Biochemist: What surface does this nanobody cover on FliS, the flagellar export chaperone of Enterococcus italicus?

Structural biologist: A helical one, where leucines and a phenylalanine lie among charged, mostly acidic side chains. The structures and binding effects are all computed, with nothing measured.

Biochemist: The target sequence is: MNYQNAQANYLANQILSASPNRLIELLFENAIKQTKLAEMAVEKQDILAIHTHLIKAQKIVSELQQSLNPEVNPELTNDLEALYEFIYQKLVTANINKESKSIQEAQKLLMELLETWQTIMVQQ

The starting nanobody, numbered sequentially rather than by an antibody scheme, is: QVQLVESGGGLVQAGGSLRLSCAASGSILGDRMMGWYRQAPGKQRELVAAISRDEITFYADSVKGRFTLSRDNAKNTVYLQMNSLKPEDTAVYYCNVILSLKYWGQGTQVTVSS

Predicted starting complex, target first:
Amino acid sequence: MNYQNAQANYLANQILSASPNRLIELLFENAIKQTKLAEMAVEKQDILAIHTHLIKAQKIVSELQQSLNPEVNPELTNDLEALYEFIYQKLVTANINKESKSIQEAQKLLMELLETWQTIMVQQ
Amino acid sequence: QVQLVESGGGLVQAGGSLRLSCAASGSILGDRMMGWYRQAPGKQRELVAAISRDEITFYADSVKGRFTLSRDNAKNTVYLQMNSLKPEDTAVYYCNVILSLKYWGQGTQVTVSS
Repeated sequence: MNYQNAQANYLANQILSASPNRLIELLFENAIKQTKLAEMAVEKQDILAIHTHLIKAQKIVSELQQSLNPEVNPELTNDLEALYEFIYQKLVTANINKESKSIQEAQKLLMELLETWQTIMVQQ
Repeated sequence: QVQLVESGGGLVQAGGSLRLSCAASGSILGDRMMGWYRQAPGKQRELVAAISRDEITFYADSVKGRFTLSRDNAKNTVYLQMNSLKPEDTAVYYCNVILSLKYWGQGTQVTVSS
């Protein structure tokens, strides 16, 4: 097993040992990271990088949507479903337009959601 | 705990307009994402509009282009301007904090006649 495979196994073990709430936080953090990378790519006028990072952000938001269980807390789940759908569409628009404003709006929404999620988890 | 009071509903003819208000008491309207919901007779309560702390708004498809959501944090109030009202907009309208434990008030009745 080479060094690169050892690093991949280490990261996989961290993910497998994370609590369900920590997994959701990691998804938010990664989506935010992808929007920051997309924003940097706009500054460099790197169209392919913009597309790559926004597609990754869209996929992460889709994973957040798929993580919802309406049987546990339907009012919270309904709010989250609506918000994730809006953020997803904002990222699609940002990818079509290749401009910073839509990326920054999606980023602000993701950051606000992460803060709210952390507040909910602390209360439990 | 935030307490929220809805007002501004009424009876209006189709094509008319109404402006709903949501006044908050307590500490944190301006730092929270706020939403307007509606519940028609025999239907589930649905989110129709939301506004982030940075005033980023989003709307259900059924109301896009007709409803406008805004906030005035100095007055601790959120407003829903409803234009081009249709009979299917008839419902009790409620405001609440998004992603929170919900305590629903009485709401404000909007009735749109044909």

Each design is compared with the reference, the best so far, initially this nanobody. Take R53K with S100F. Arg53 in CDR2 rests against FliS Glu112, makes a backbone hydrogen bond to it and forms a salt bridge with FliS Glu115; Ser100 in CDR3 has no steady partner. True or false: the pair weakens predicted binding.

Structural biologist: True, by a lot. Lys53 keeps the salt bridge but loses the hydrogen bond, and Phe100 meets FliS Thr116, Thr119, Ile120 and Gln123. The binder also loses its Lys102 salt bridge to FliS Asp79 and its Trp104 hydrogen bond to FliS Glu75. The polar losses may outweigh the new packing.

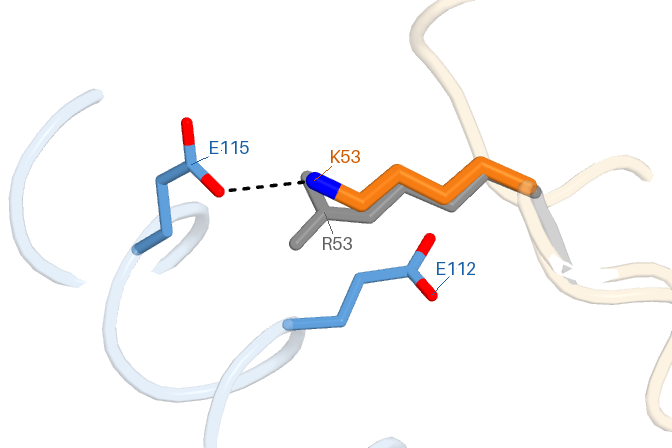
R53K beside FliS Glu112 and Glu115, with the old side chain gray, the new one orange and target residues blue. In every panel, a dashed line is a polar contact in that particular model; the text follows the consensus of the predictions, so the two can differ.

Biochemist: In CDR3, Leu99 sits among FliS Leu76, Asp79, Leu80, Leu83, Leu113 and Thr116, while Lys102 lies against FliS Glu75 and pairs with Asp79. Does L99M with K102Y tighten or loosen the modelled complex?

Structural biologist: It loosens it. Met99 reaches FliS Trp117 and Ile120 but leaves Leu83 and Leu113, and Tyr102 finds no lasting partner. Either the altered packing or the missing charge could be responsible.

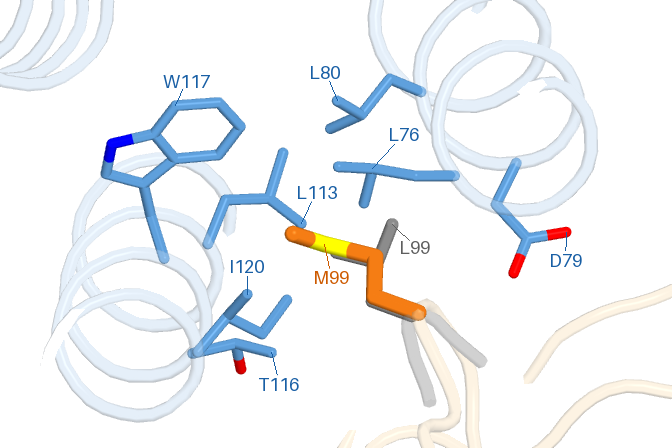
L99M amid FliS Leu76, Leu80, Leu113, Trp117 and Ile120.

Biochemist: Summarise the predicted consequence of L99W, which replaces the leucine in that hydrophobic patch.

Structural biologist: Greatly reduced binding. The model cannot place the binder reliably, so there are no new contacts to read. Tryptophan is hydrophobic too, but its rigid rings probably do not fit where leucine does.

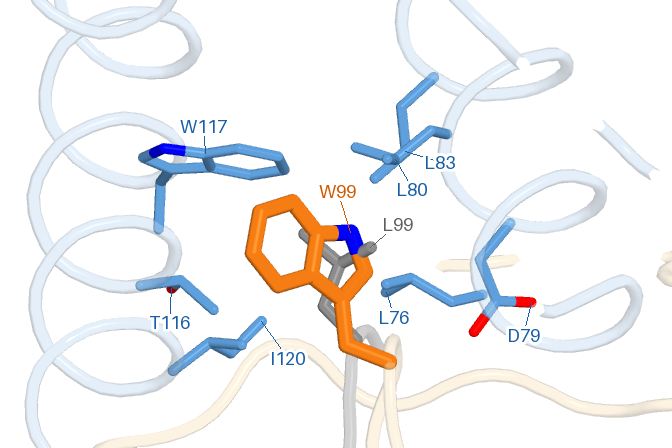
L99W overlaid on the reference pose, near FliS Leu76, Leu80, Leu83 and Trp117.

Biochemist: Ile56 in CDR2 lies against FliS Glu105, Lys108 and Leu109. Does I56K, with L99K in the leucine patch, make a weaker binder in the model?

Structural biologist: Yes, much weaker, with no dependable docking. Burying a charge among leucines is costly, and Lys56 might be repelled by FliS Lys108. Either could suffice.

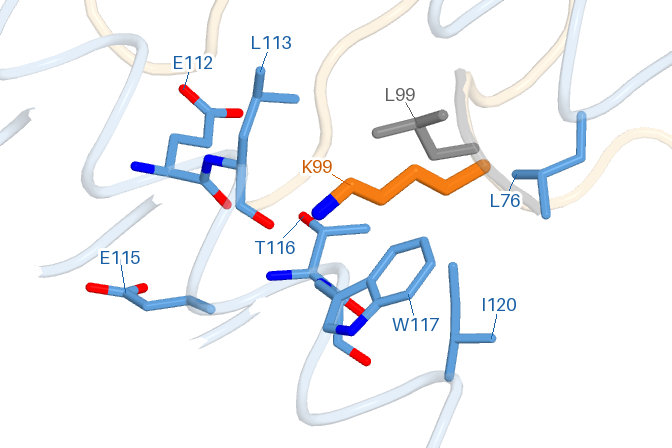
L99K overlaid on the reference pose, near FliS Leu76, Leu113, Thr116 and Trp117.

Biochemist: R53G replaces the arginine that engages FliS Glu112 and Glu115. True or false: predicted binding weakens.

Structural biologist: True, sharply, and the binder's position becomes uncertain. Glycine cannot form the salt bridge and may make the loop floppier. As a lone swap, it shows that this arginine matters.

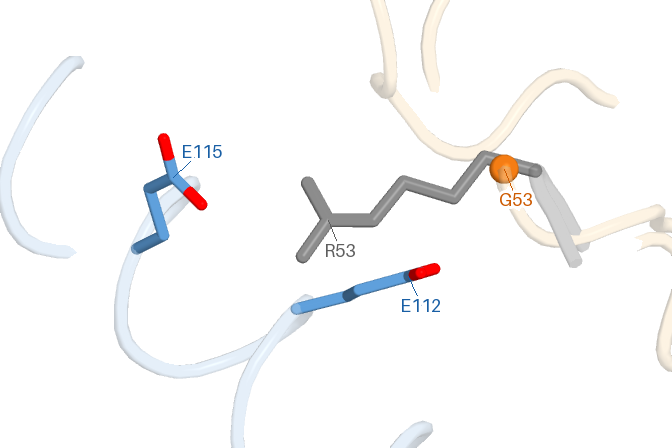
R53G beside FliS Glu112 and Glu115.

Biochemist: Phe58 in CDR2 leans on FliS Leu83 and Phe86, and Leu99 also touches Leu83. Do F58Q and L99I together tighten or loosen the computed complex?

Structural biologist: They loosen it severely, leaving no trustworthy arrangement. Glutamine gives up a ring beside a hydrophobic surface, and isoleucine branches closer to the backbone than leucine. Both are plausible causes, and I cannot separate them.

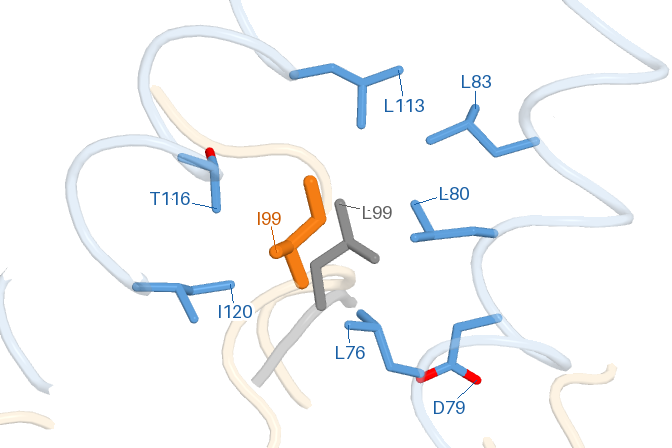
L99I among FliS Leu76, Leu80, Leu83 and Leu113.

Biochemist: Ser52 in CDR2 only grazes FliS Leu109 and Glu112. Summarise what S52G is expected to do.

Structural biologist: Reduced binding. Gly52 still grazes Glu112, but the binder shifts. Its framework Tyr37 meets FliS Ala82, and its Leu47 meets FliS Leu83 and Phe86, while its Met33 loses packing with Leu83 and a backbone hydrogen bond to Glu112. The serine may help hold the loop in shape.

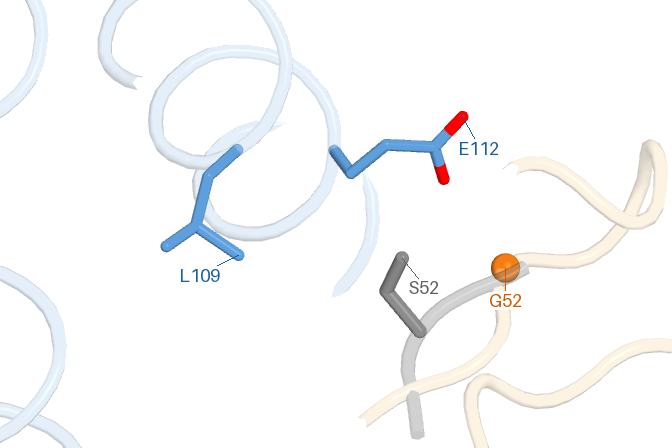
S52G next to FliS Leu109 and Glu112.

Biochemist: Does K102Y by itself, replacing the lysine beside FliS Glu75 and Asp79, make a weaker predicted binder?

Structural biologist: Yes, weaker. Tyr102 makes no steady contact, and the salt bridge is gone. A positive charge seems to suit this acidic edge. That loss could also explain the earlier pairing with L99M, so the methionine's own effect stays unknown.

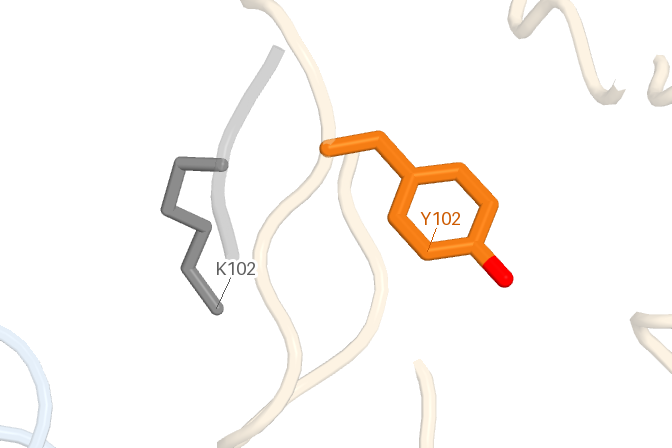
K102Y with the old binder overlaid on the new pose and no target residue near enough to draw.

Biochemist: Now R53K, at the position facing FliS Glu112 and Glu115, comes with T57I. Thr57 in CDR2 just brushes FliS Phe86. True or false: modelled binding is weaker.

Structural biologist: True. Yet Lys53 keeps the arginine's contacts this time, and Ile57 brushes Phe86 as before. Elsewhere contacts are traded: the binder's Ile56 gains Phe86, for instance, while its Phe58 and Leu99 lose FliS Leu83. Poorer coverage of that leucine may matter, but the swapped residues' own contacts do not explain the drop.

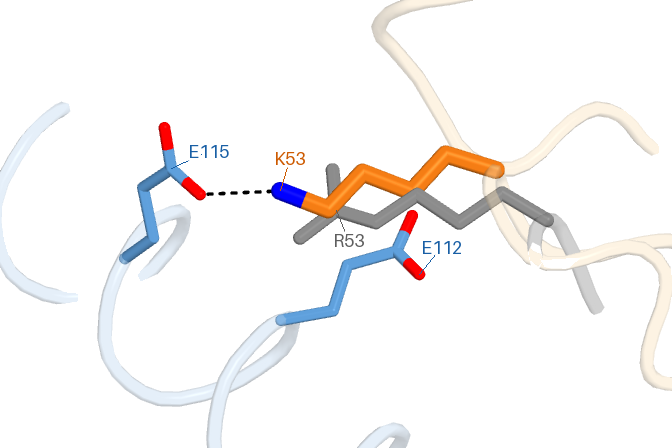
R53K facing FliS Glu112 and Glu115.

Biochemist: Does S52L, at the serine lightly touching FliS Leu109 and Glu112, tighten or loosen the predicted complex?

Structural biologist: It loosens it greatly, and no clear binding geometry emerges. Leucine probably crowds the site. Since glycine also falls short, the position seems to suit a small side chain, perhaps with a hydroxyl.

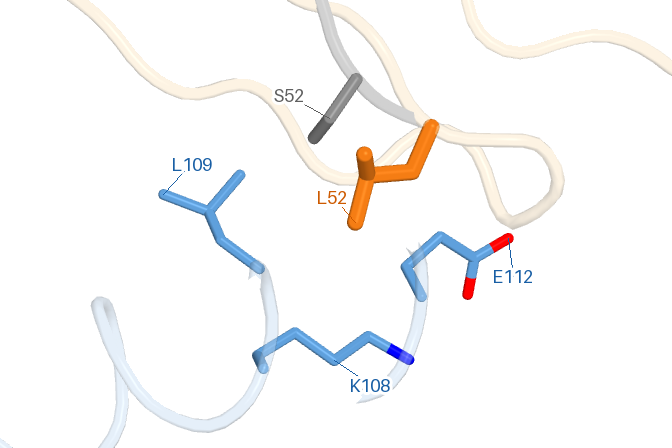
S52L near FliS Lys108, Leu109 and Glu112.

Biochemist: Met33 in CDR1 lies against FliS Leu83 and Glu112, with a backbone hydrogen bond to the latter. Summarise the computed effect of M33I.

Structural biologist: Much reduced binding, with the placement unresolved. Hydrophobicity alone is apparently not enough. Methionine's slender, flexible chain may thread between those residues where a branched one cannot.

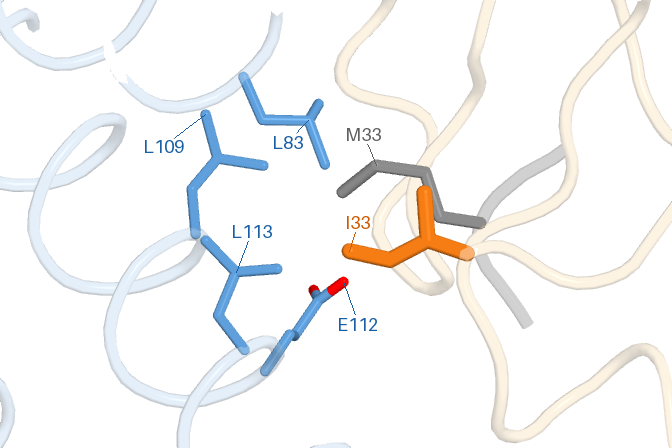
M33I near FliS Leu83, Leu109, Glu112 and Leu113.

Biochemist: S52G returns with F58G, changing the serine near FliS Leu109 and the ring against FliS Leu83 and Phe86. Is this a weaker binder by prediction?

Structural biologist: Yes, far weaker, and the model settles on no credible complex. S52G alone is less damaging, which suggests that removing the ring adds to the harm, presumably by uncovering that hydrophobic surface.

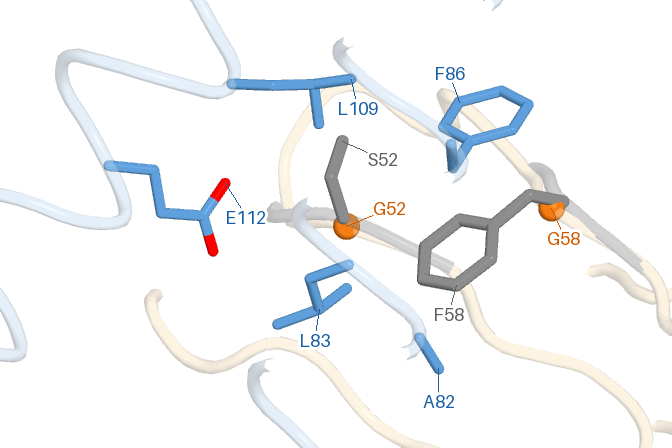
F58G and S52G overlaid on the reference pose, near FliS Leu83, Phe86, Leu109 and Glu112.

Biochemist: Asp54 in CDR2 sits close to FliS Glu112, a like charge. True or false: D54I weakens computed binding.

Structural biologist: True, drastically, and the docking becomes unreliable. Removing an apparent repulsion does not help, and the contacts do not say why. The aspartate may support the loop's turn, or benefit from FliS Lys108 nearby.

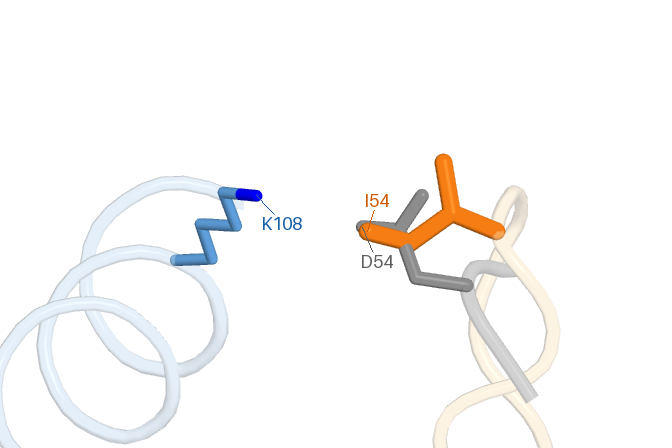
D54I beside FliS Lys108.

Biochemist: Arg32 in CDR1 skims FliS Glu112 and Thr116, as Thr57 does FliS Phe86. In the model, does R32L with T57D tighten or loosen the complex?

Structural biologist: It loosens it greatly, with no well-defined fit. Such light contacts explain little. Both swaps make the binder more negative, which may suit this acidic surface poorly.

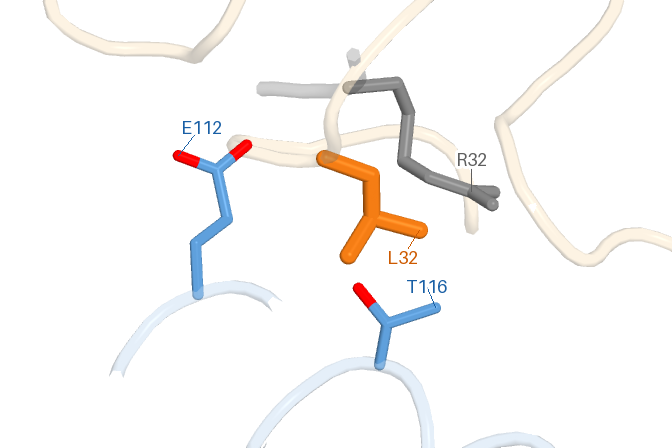
R32L near FliS Glu112 and Thr116.

Biochemist: Summarise the prediction for M33H with R53G. Both original residues hold FliS Glu112, the methionine also touching Leu83 and the arginine Glu115.

Structural biologist: Strongly reduced binding, without a believable placement. R53G does that on its own, so this says little about histidine at binder position 33.

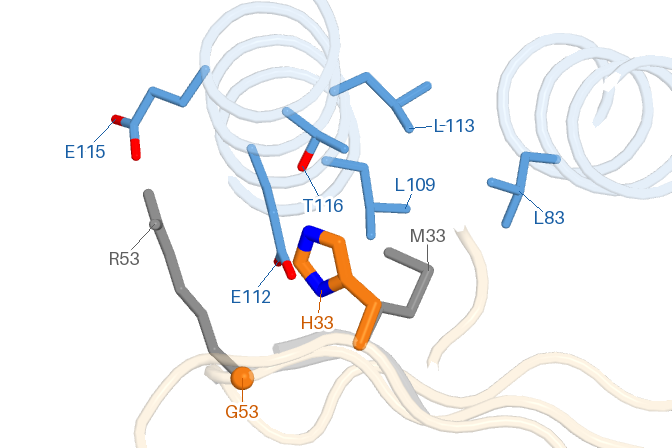
M33H and R53G overlaid on the reference pose, near FliS Leu83, Glu112 and Glu115.

Biochemist: M33Y with K102Y changes the methionine between FliS Leu83 and Glu112 and the lysine paired with FliS Asp79. Is the expected binding weaker?

Structural biologist: Yes, much weaker, and I cannot say where the binder sits. K102Y alone costs less, so Tyr33 probably adds damage, consistent with a space too narrow for a ring.

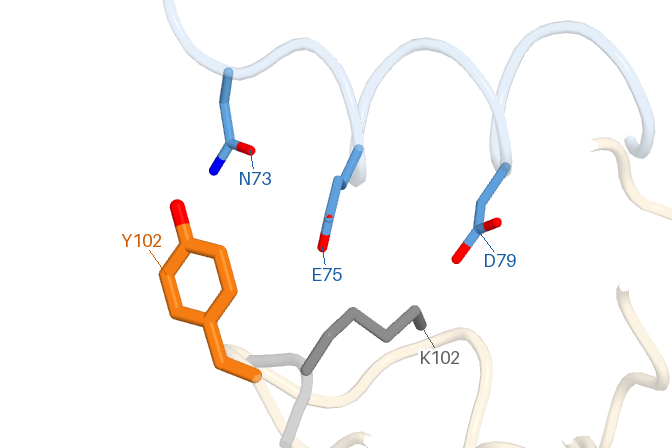
K102Y overlaid on the reference pose, near FliS Asn73, Glu75 and Asp79.

Biochemist: Take F58Y with L101N. Phe58 rests on FliS Leu83 and Phe86, while Leu101 in CDR3 has no regular partner. True or false: predicted binding weakens.

Structural biologist: False, it strengthens, and this design becomes the reference. Tyr58 keeps FliS Phe86 and trades Leu83 for Ala82, and Asn101 grazes FliS Asn73. The binder's Tyr37, Asp54 and Ile56 gain packing with FliS Asp79, Lys108 and Phe86 respectively, while its Ile98 and Leu99 let go of Asp79. Tyrosine preserves the aromatic contact, and asparagine may suit an exposed spot better than leucine, but neither can take sole credit.

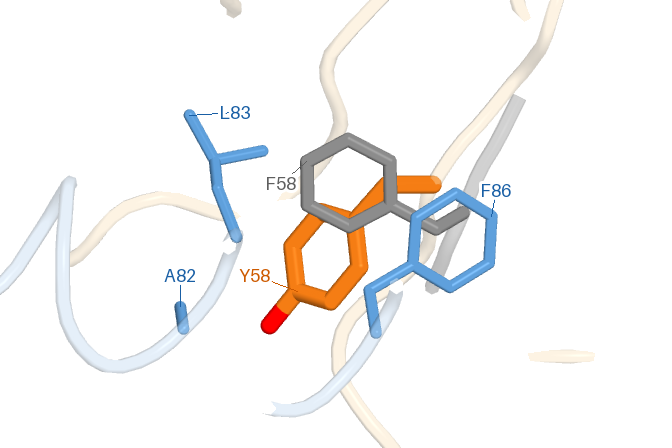
F58Y against FliS Ala82, Leu83 and Phe86.

Biochemist: On that reference, Asp31 in CDR1 brushes FliS Glu112, and Tyr58 covers FliS Ala82 and Phe86. Does D31E with Y58F tighten or loosen the modelled complex?

Structural biologist: It loosens it greatly. Glu31 has no stable partner and Phe58 keeps only Phe86, although the binder's Leu99 and Trp104 regain hydrogen bonds to FliS Asp79 and Glu75. That fits a preference for tyrosine, but a longer acid near the target's glutamates could equally be at fault.

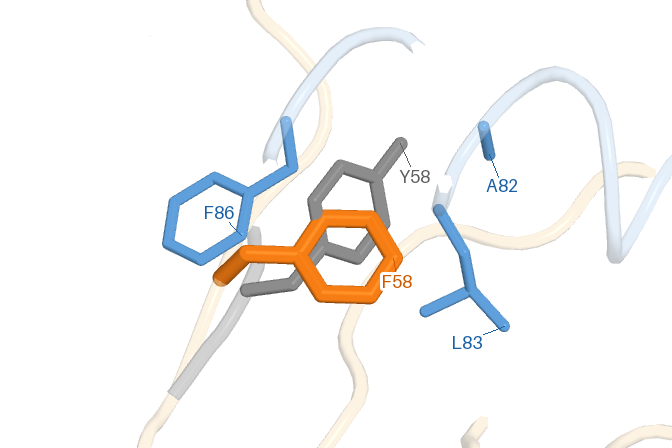
Y58F beside FliS Ala82, Leu83 and Phe86.

Biochemist: In the same reference, Ser100 makes only glancing contact with FliS Leu76. Summarise the predicted consequence of S100Y.

Structural biologist: Enhanced binding, so the swap is kept. Tyr100 merely brushes FliS Gln123, so its contacts do not explain the gain; it may influence how CDR3 sits. Phenylalanine here fared poorly, but it came with R53K and on a different reference.

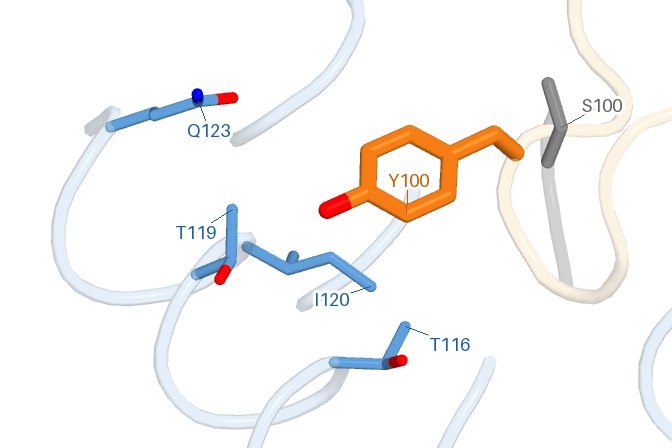
S100Y with the old binder overlaid on the new pose, near FliS Thr116, Thr119, Ile120 and Gln123.

Biochemist: Which design is best overall?

Structural biologist: The one carrying F58Y, S100Y and L101N. It has a confidently modelled interface and is predicted to bind far better than the start. Its sequence is: QVQLVESGGGLVQAGGSLRLSCAASGSILGDRMMGWYRQAPGKQRELVAAISRDEITYYADSVKGRFTLSRDNAKNTVYLQMNSLKPEDTAVYYCNVILYNKYWGQGTQVTVSS

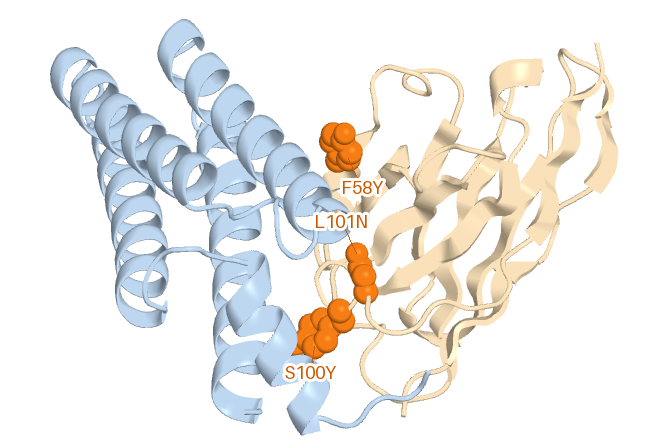
The final complex, with FliS pale blue, the binder pale orange and side chains that differ from the start as orange spheres.

Biochemist: So what does this target want from a binder?

Structural biologist: The predictions favor fitted hydrophobic side chains bordered by partners for the target's acids. On the binder, that means slender Met33 against FliS Leu83 and Glu112, Leu99 against FliS Leu80 and Thr116, and an aromatic ring at 58 against FliS Phe86. Binder Ile56 lies along FliS Glu105, Lys108 and Leu109, and binder Arg53 holds FliS Glu112 and Glu115. From the framework, Tyr37 hydrogen-bonds to FliS Asp79 and Arg45 pairs with FliS Glu75, though neither is varied.

They also favor keeping the binder's Ser52 and Asp54, whose contacts understate their importance, and its Lys102, which helps at the start although it has no steady contact in the final model. Tyr100 helps by itself, while Tyr58 and Asn101 are supported as a pair. They argue against bulk at binder positions 52 and 99, branching or rings at 33, stripping the side chain from 53 or 58 and, less certainly, burying a charge among the target's leucines.